# Fitting a helical minibinder to a PhoU domain

How can a small protein grip a surface where exposed aromatic rings and aliphatic side chains lie beside charged groups? It has to cover the oily parts without stranding a charge away from water. A helical face of the PhoU domain-containing protein from Amycolatopsis poses this problem to a 77-residue minibinder, which meets it with two helices. All structures and binding effects here are predicted by computation, and none is measured.

Target sequence: TGRFGEMAGLVSSMAEDLGAAVEGPTAEVFHSLARTDERVDALYEELMTLVTGPEWTDGVGPAISVALLARFYERFADQVVSVARRVDFALTGELPESAVRDAPAEL

Starting binder: MTEREKKVIELLLKSFKQFRILEEIAEEIIEYKERGADSPEFEEEAKARAKKALQKLIKLARELEELIEEERRERRQ

Computed backbone of the complex, before any changes:
């Protein structure tokens, strides 16, 4: 579906942002990553609702393929966010905890 | 599962390997600093290894995007 095209574009942009974050982290980059991760999560939920809903008539095999692909994209986005924060902490020794309680969602 | 879907999964699995390498590098840096060590040479080498993994990750993500765009173009025609 067109949703996988959007997911592919989103995770590609997140990979480039991860590279930028490692070279010179800014709050703007981390906010962009968080927003993009939320969009990927939303697309994942839409796909899961579609394949488990009454309008899905393509059978179990295709539903499983969609669910697997969607899960892999969601995992990719989660990993970008997790790695960006982990590497930034490792290199700088600081997290923006004092300004905002800004913990990412747990895996 | 189609051949294209299998290729997408293959690219994503290769990407997860790079994420694992990046996490291992971060853990090495954290452990190094926890032992009280402070070496600019260690940090520069760690950054270089991280950059290589990031470059591979970006390339894999672009291949993934191109693969999906090829499908979209084919369906629109």
């Amino acid at each position: 579906t067109g949703r996988f095209g959007e997911m592919a574009g989103l995770v590609s942009s997140m990979a480039e942002d991860l590279g930028a974050a490692v070279e010179g982290p800014t709050a703007e980059v981390f906010h962009s990553l968080a927003r993009t991760d939320e969009r990927v999560d939303a697309l994942y939920e839409e796909l899961m609702t579609l394949v488990t809903g009454p309008e899905w008539t393509d059978g179990v095999g295709p539903a499983i393929s969609v669910a697997l692909l969607a899960r892999f994209y969601e995992r990719f986005a989660d990993q970008v966010v997790s790695v960006a924060r982990r590497v930034d902490f490792a290199l700088t020794g600081e997290l923006p905890e004092s300004a905002v309680r800004d913990a990412p969602a747990e895996l | 599962m189609t051949e294209r879907e299998k290729k997408v999964i293959e690219l994503l699995l290769k990407s997860f390997k790079q994420f694992r390498i990046l996490e291992e590098i971060a853990e090495e840096i954290i452990e190094y600093k926890e032992r009280g060590a402070d070496s600019p040479e260690f940090e520069e080498e760690a950054k270089a290894r991280a950059k290589k993994a990031l470059q591979k990750l970006i390339k894999l993500a672009r291949e993934l995007e191109e693969l999906i765009e090829e499908e979209r173009r084919e369906r629109r025609q």

Every substitution is in the binder, and each mutant is built on and compared with the best design so far.

## 1. E23L, K33R, L57M, E65R

What do E23L and K33R on helix 1 do alongside L57M and E65R on helix 2?

Prediction: The rank is about the same, and the starting design stays. Binder Arg33 hydrogen-bonds to the backbone of target Ala90 and Leu91, as lysine does. Binder Leu23 adds target Arg86, and Met57 adds target Ala15 and Leu18, but Arg65 loses the hydrogen bond to target Ser12. Gains and losses may cancel.

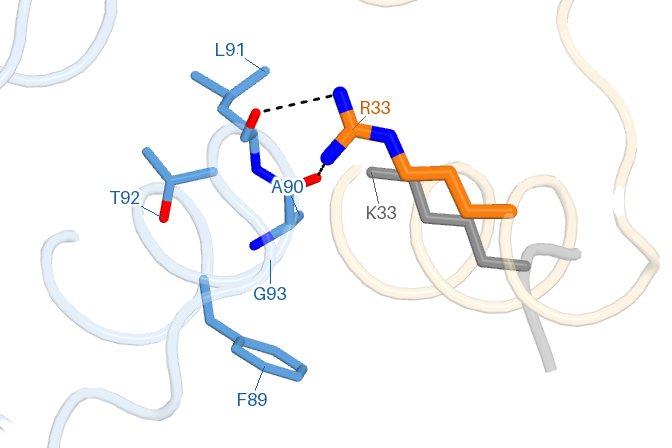
K33R beside target residues Phe89 through Gly93, with the old side chain gray, the new one orange and the target blue. Throughout, dashed lines are the polar contacts of just the one model drawn; the text goes by what most predictions agree on, which may be fewer bonds.

## 2. R62L

How does R62L, removing a charge from helix 2, affect binding?

Prediction: It is expected to hurt and is dropped. Binder Arg62 forms a salt bridge with target Glu16, whereas leucine only grazes target Ser12. The missing charge pair is the likely cost.

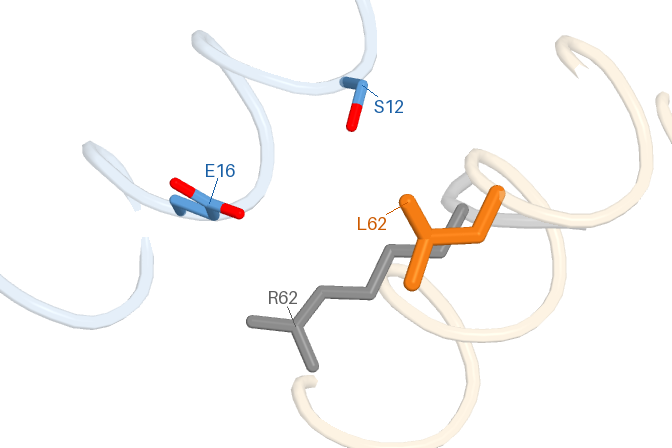
R62L with target Ser12 and Glu16.

## 3. M1F, F19W, A61I, E65D

What follows from combining M1F, F19W, A61I and E65D?

Prediction: The mutant ranks far worse and is discarded, with no reliable bound arrangement. Beforehand, binder Phe19 sits among target Phe76, Gln79, Val80 and Val83, while binder Ala61 and Glu65 meet target Ser12. Tryptophan or isoleucine could crowd these sites, but no single substitution can be blamed.

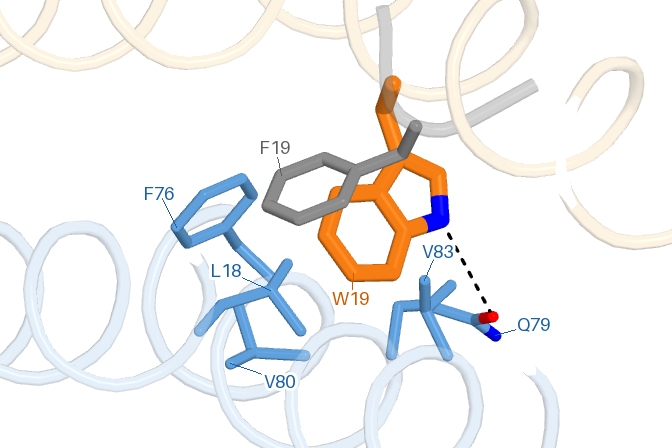
F19W with target Leu18, Phe76, Gln79, Val80 and Val83.

## 4. L12F

What happens when L12F places an aromatic ring on helix 1?

Prediction: Predicted affinity is far higher, and this becomes the best design so far. Binder Leu12 rests against target Phe72 and Phe76, and phenylalanine keeps both while reaching target Tyr73. Its broad, flat ring probably fills this aromatic cluster more completely.

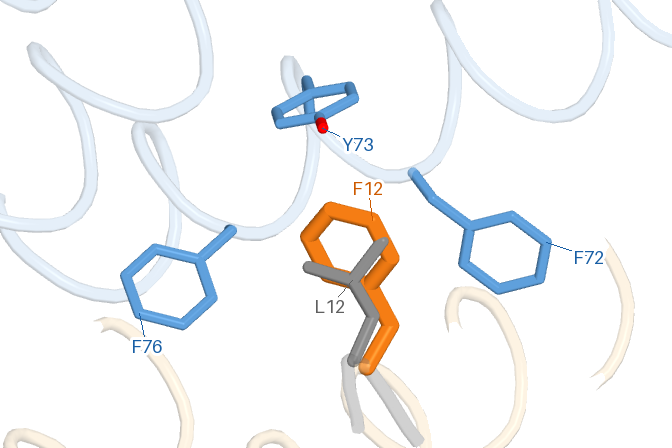
L12F with target Phe72, Tyr73 and Phe76.

## 5. E27D

Does shortening a helix 1 acid through E27D matter?

Prediction: The rank hardly moves, so glutamate stays. Either acid at binder position 27 forms a salt bridge with target Arg86, whose flexible side chain can plausibly accommodate both lengths.

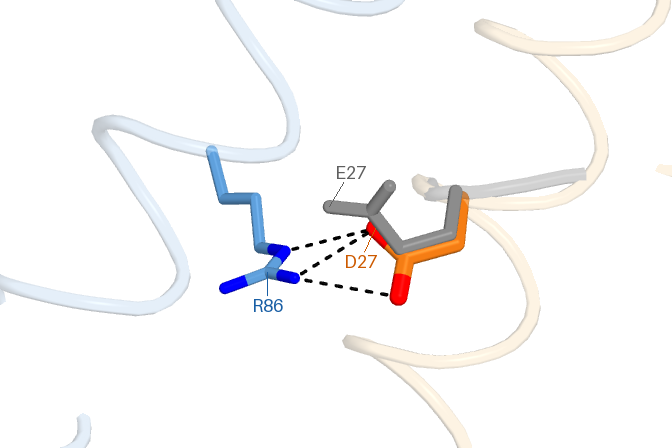
E27D with target Arg86.

## 6. F16A

How does the binder fare with F16A on helix 1?

Prediction: It is far less likely to bind, by the model, and phenylalanine is retained. Binder Phe16 lies across target Phe72, Arg75, Phe76 and Gln79, and the alanine mutant cannot be placed with confidence. A methyl group presumably leaves much of that surface uncovered, suggesting that the ring is an anchor.

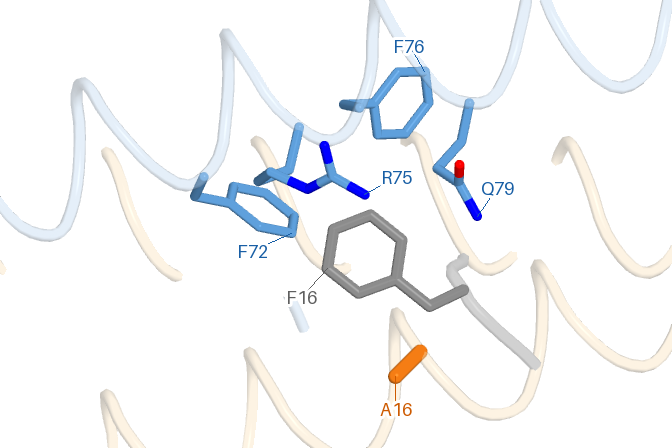
F16A with target Phe72, Arg75, Phe76 and Gln79.

## 7. L57A

What is the effect of L57A on helix 2?

Prediction: The mutant ranks far lower and is set aside. Binder Leu57 presses against target Phe76, while alanine only brushes target Ala15. Binder Phe19 picks up target Leu18, but a hollow probably remains. The methionine tolerated in mutant 1 also fits a need for hydrophobic reach here.

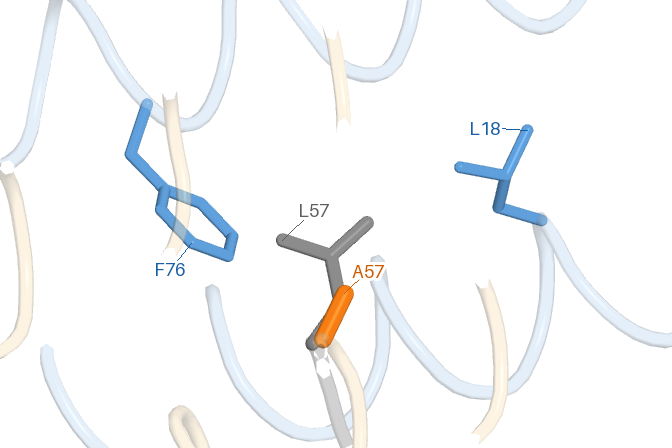
L57A with target Leu18 and Phe76.

## 8. E23S, A50L, L54A, K56R

What comes of E23S on helix 1 with A50L, L54A and K56R on helix 2?

Prediction: The set is expected to help, and all four join L12F in the best design so far. Binder Leu50 reaches target Val22 and Val87, where alanine has no lasting contact. Binder Ala54 gives up most of leucine's packing on target Leu18, Gly19 and Val22, Ser23 only skims target Val83, and Arg56 stays off the interface. Binder Lys47 gains a hydrogen bond to the backbone of target Glu23. Relocating hydrophobic bulk may seat helix 2 better, though the credit belongs to the group.

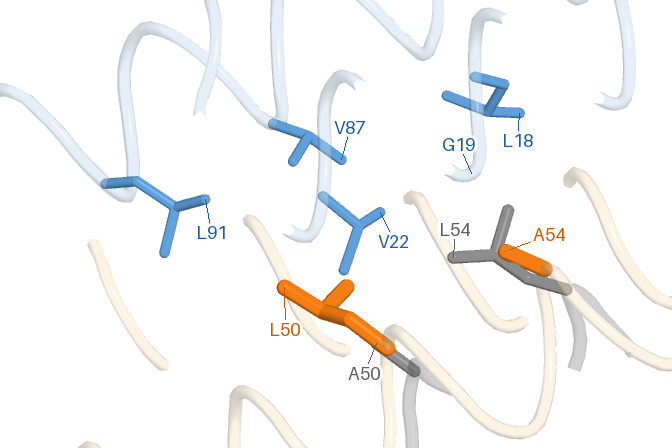
L54A and A50L with target Leu18, Gly19, Val22, Val87 and Leu91.

## 9. L22I, L50Y, L57W, A61D

How do L22I, L50Y, L57W and A61D perform together?

Prediction: This mutant ranks far worse and is not kept. No dependable complex emerges, so explanations are tentative. Large rings replace binder leucines lying against target Val22, Val87, Ala15 and Phe76 and may not fit, while aspartate could bury a charge beside target Ser12.

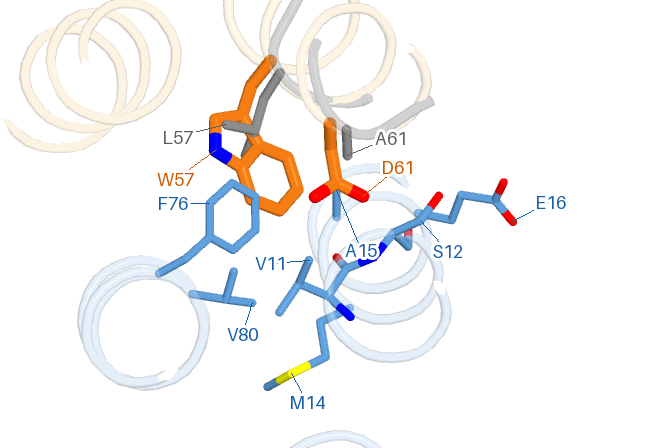
L57W and A61D laid onto the earlier design's pose, with target Val11, Ser12, Met14, Ala15, Glu16, Phe76 and Val80.

## 10. I30N

What does a polar amide, introduced on helix 1 by I30N, do?

Prediction: Expected binding is about level, and isoleucine stays. Binder Asn30 still meets target Phe89 and Ala90 but leaves target Arg86, which also loses its salt bridge to binder Glu27. Neither interaction with that arginine appears essential.

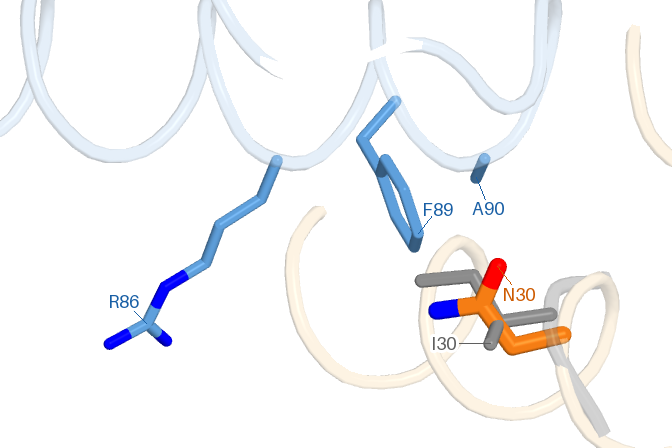
I30N with target Arg86, Phe89 and Ala90.

## 11. I68V

Does I68V, removing one carbon late in helix 2, alter the ranking?

Prediction: The mutant ranks much the same and is not adopted. Both side chains touch target Ala8, so the extra carbon seems to contribute little.

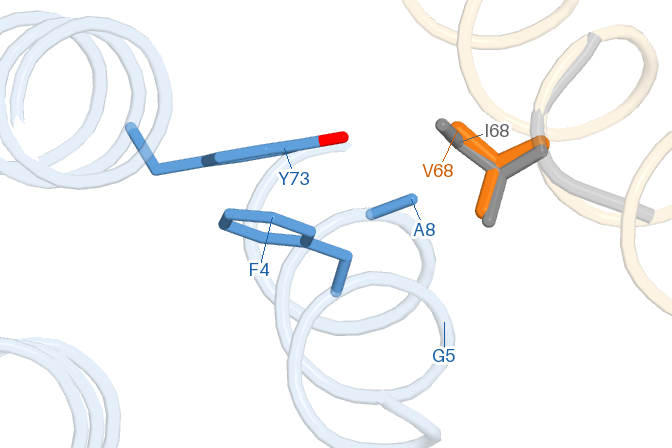
I68V with target Phe4, Gly5, Ala8 and Tyr73.

## 12. E5S, F19E, I29M, I68F

Where does a mutant carrying E5S, F19E, I29M and I68F rank?

Prediction: It ranks far lower and is rejected, its position on the target uncertain. Glutamate at binder position 19 would put a charge against target Phe76, Val80 and Val83, where shedding water is costly. That is a plausible cause, although the other substitutions alter residues facing target Leu69, Ala90 and Ala8.

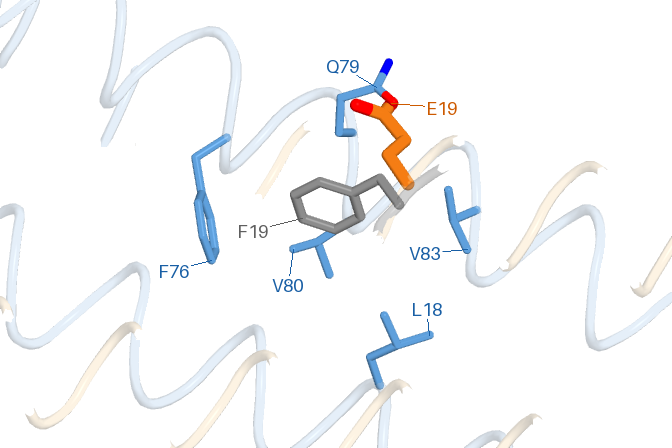
F19E laid onto the earlier design's pose, with target Leu18, Phe76, Gln79, Val80 and Val83.

## 13. F19I, E27V, I30Y, A61M

What is the net effect of F19I, E27V, I30Y and A61M?

Prediction: Predicted affinity is roughly unchanged, and the best design so far stands. Binder Ile19 keeps target Phe76, Gln79 and Val83 but loses Val80. Binder Val27 cannot form the salt bridge, and Tyr30 retains only target Phe89. Meanwhile, binder Met61 extends beyond target Ser12 to Val11, Ala15 and Phe76, perhaps compensating. Size alone therefore seems no obstacle at position 61.

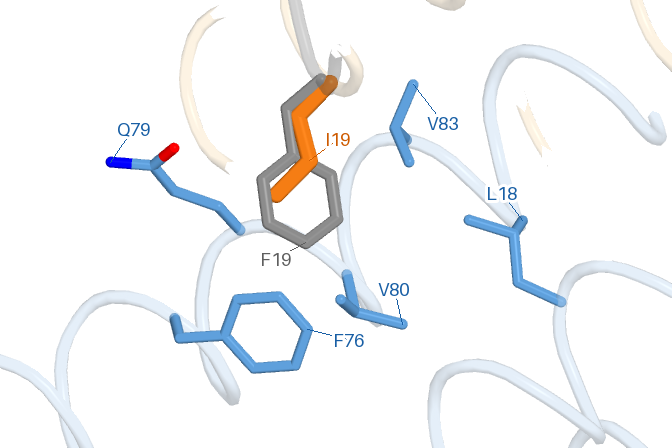
F19I with target Leu18, Phe76, Gln79, Val80 and Val83.

## 14. F12L, F19Y, I58V, A61N

How does the design respond to F12L, F19Y, I58V and A61N?

Prediction: They are expected to hurt greatly, and none is kept. The contacts explain little: all four positions keep their partners, even binder Leu12 with target Tyr73, though binder Lys47 loses its hydrogen bond. Less aromatic surface at position 12 may contribute, as may the polar groups of binder Tyr19 and Asn61 near target Phe76.

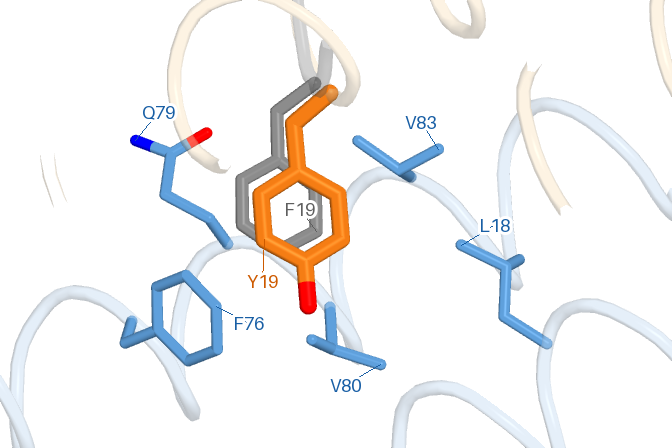
F19Y with target Leu18, Phe76, Gln79, Val80 and Val83.

## 15. F12L, S23E, A54L, R56K

What if F12L, S23E, A54L and R56K leave A50L as the only change from the start?

Prediction: Binding is far less likely, by the model, so the reversions are dropped. Binder Glu23 and Leu54 regain their original packing, but Leu12 loses target Tyr73 and binder Lys47 releases target Glu23. Binder Leu50 alone evidently cannot sustain the gains. Mutant 4 suggests that the missing ring accounts for much of the fall.

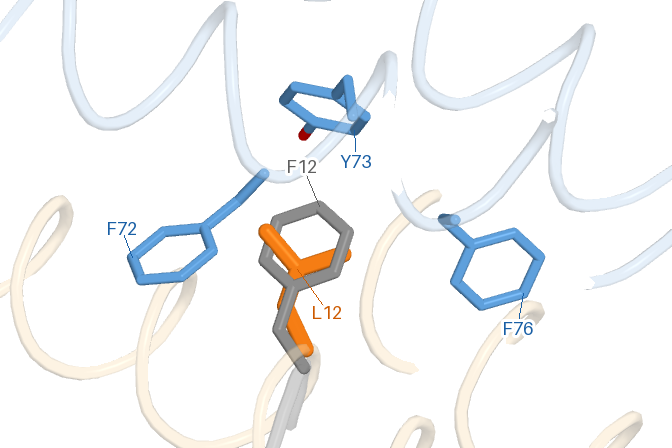
F12L with target Phe72, Tyr73 and Phe76.

## 16. K51Y

What does exchanging a charge for a ring through K51Y do on helix 2?

Prediction: The rank is similar, and lysine remains. Binder Tyr51 lies against target Glu23 without lysine's salt bridge, while binder Lys47 shifts from that glutamate to target Leu91. The charge pair may be worth little, or the new packing may offset its loss.

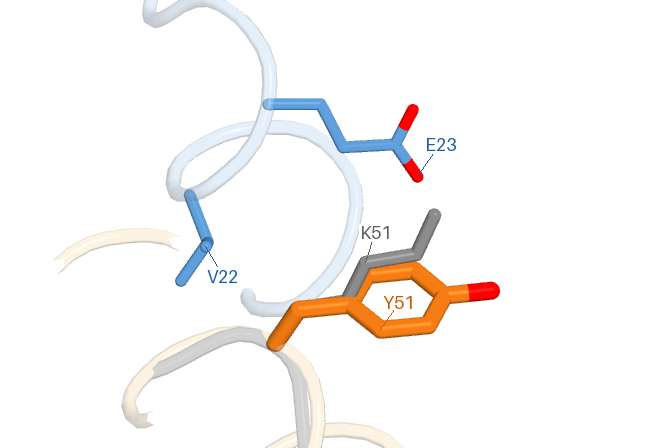
K51Y with target Val22 and Glu23.

## 17. L22A, E27N, I30L, R62M

What results from L22A, E27N, I30L and R62M?

Prediction: Predicted affinity is far lower, and the mutant is discarded. The salt bridges to target Glu16 and Arg86 both vanish, binder Ala22 scarcely reaches target Val83, and binder Leu30 keeps only target Phe89 and Ala90. Mutant 2 implicates the loss of binder Arg62, and thinner packing may add to the cost.

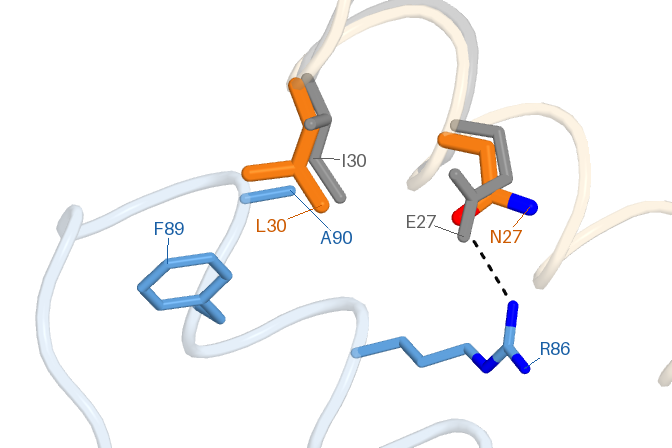
I30L and E27N with target Arg86, Phe89 and Ala90.

## 18. E27D

Does E27D behave differently now that nearby binder position 23 holds serine?

Prediction: It again ranks about the same and is not carried forward. Aspartate preserves the salt bridge to target Arg86, and binder Ile30 slips off that arginine at no apparent cost.

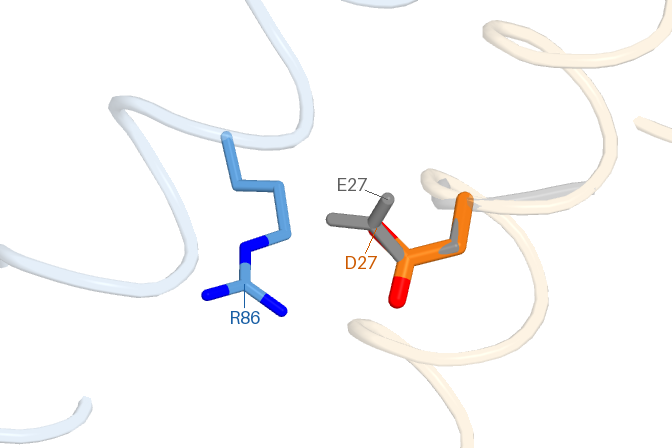
E27D beside target Arg86.

## 19. E34R

How does the charge reversal E34R on helix 1 fare?

Prediction: It is expected to make little difference, so glutamate stays. Binder Glu34 only grazes Arg101 in a target loop, and arginine finds no stable partner. The position probably lies too far out to matter.

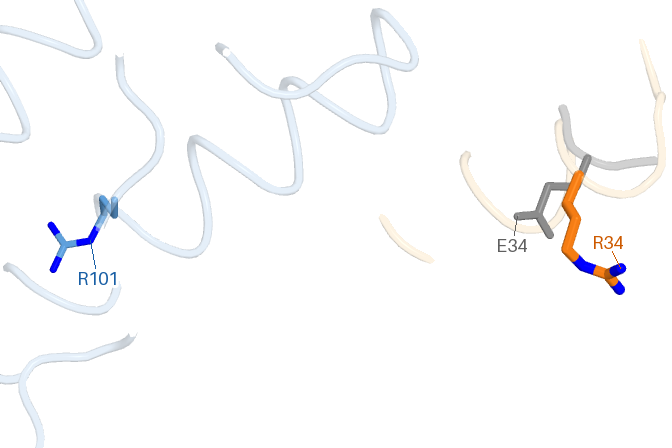
E34R with target Arg101.

## What this target wants from a binder

The best design overall is mutant 8, carrying L12F, E23S, A50L, L54A and K56R. It ranks far better than the start, and its interface is predicted with confidence.

Final binder: MTEREKKVIELFLKSFKQFRILSEIAEEIIEYKERGADSPEFEEEAKARLKKAAQRLIKLARELEELIEEERRERRQ

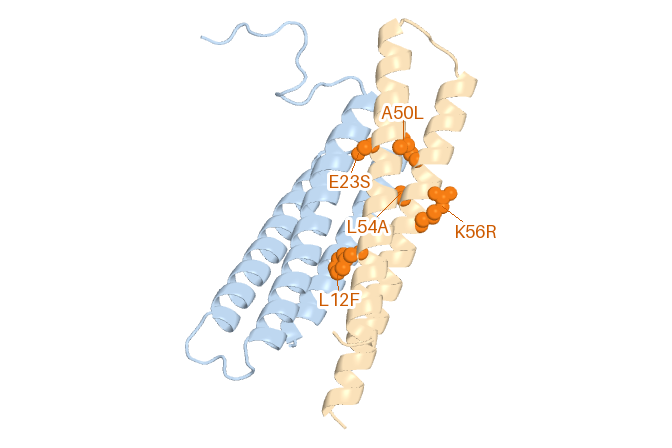
The final complex, with the target pale blue, the binder pale orange and side chains that differ from the start as orange spheres.

The predictions favor a hydrophobic core around target Phe72, Tyr73 and Phe76. Single substitutions support phenylalanine at binder positions 12 and 16 and leucine at 57, where methionine is also tolerated in combination. Position 19 appears to suit phenylalanine or isoleucine. Tryptophan, tyrosine and glutamate there occur only in mutants that rank far lower, always alongside other changes.

Beyond the core, the predictions favor binder Arg62 opposite target Glu16 and, as a group, binder Ser23, Leu50, Ala54 and Arg56, with the leucine covering target Val22 and Val87. The salt bridges to target Arg86 and Glu23 seem dispensable, and binder positions 27, 30, 34, 51 and 68 each accept some change.

The clearest things to avoid are shrinking the side chains at binder positions 12, 16 and 57 and removing the positive charge at 62. With less certainty, the predictions also disfavor polar groups at 19 and 61 and tryptophan within the core.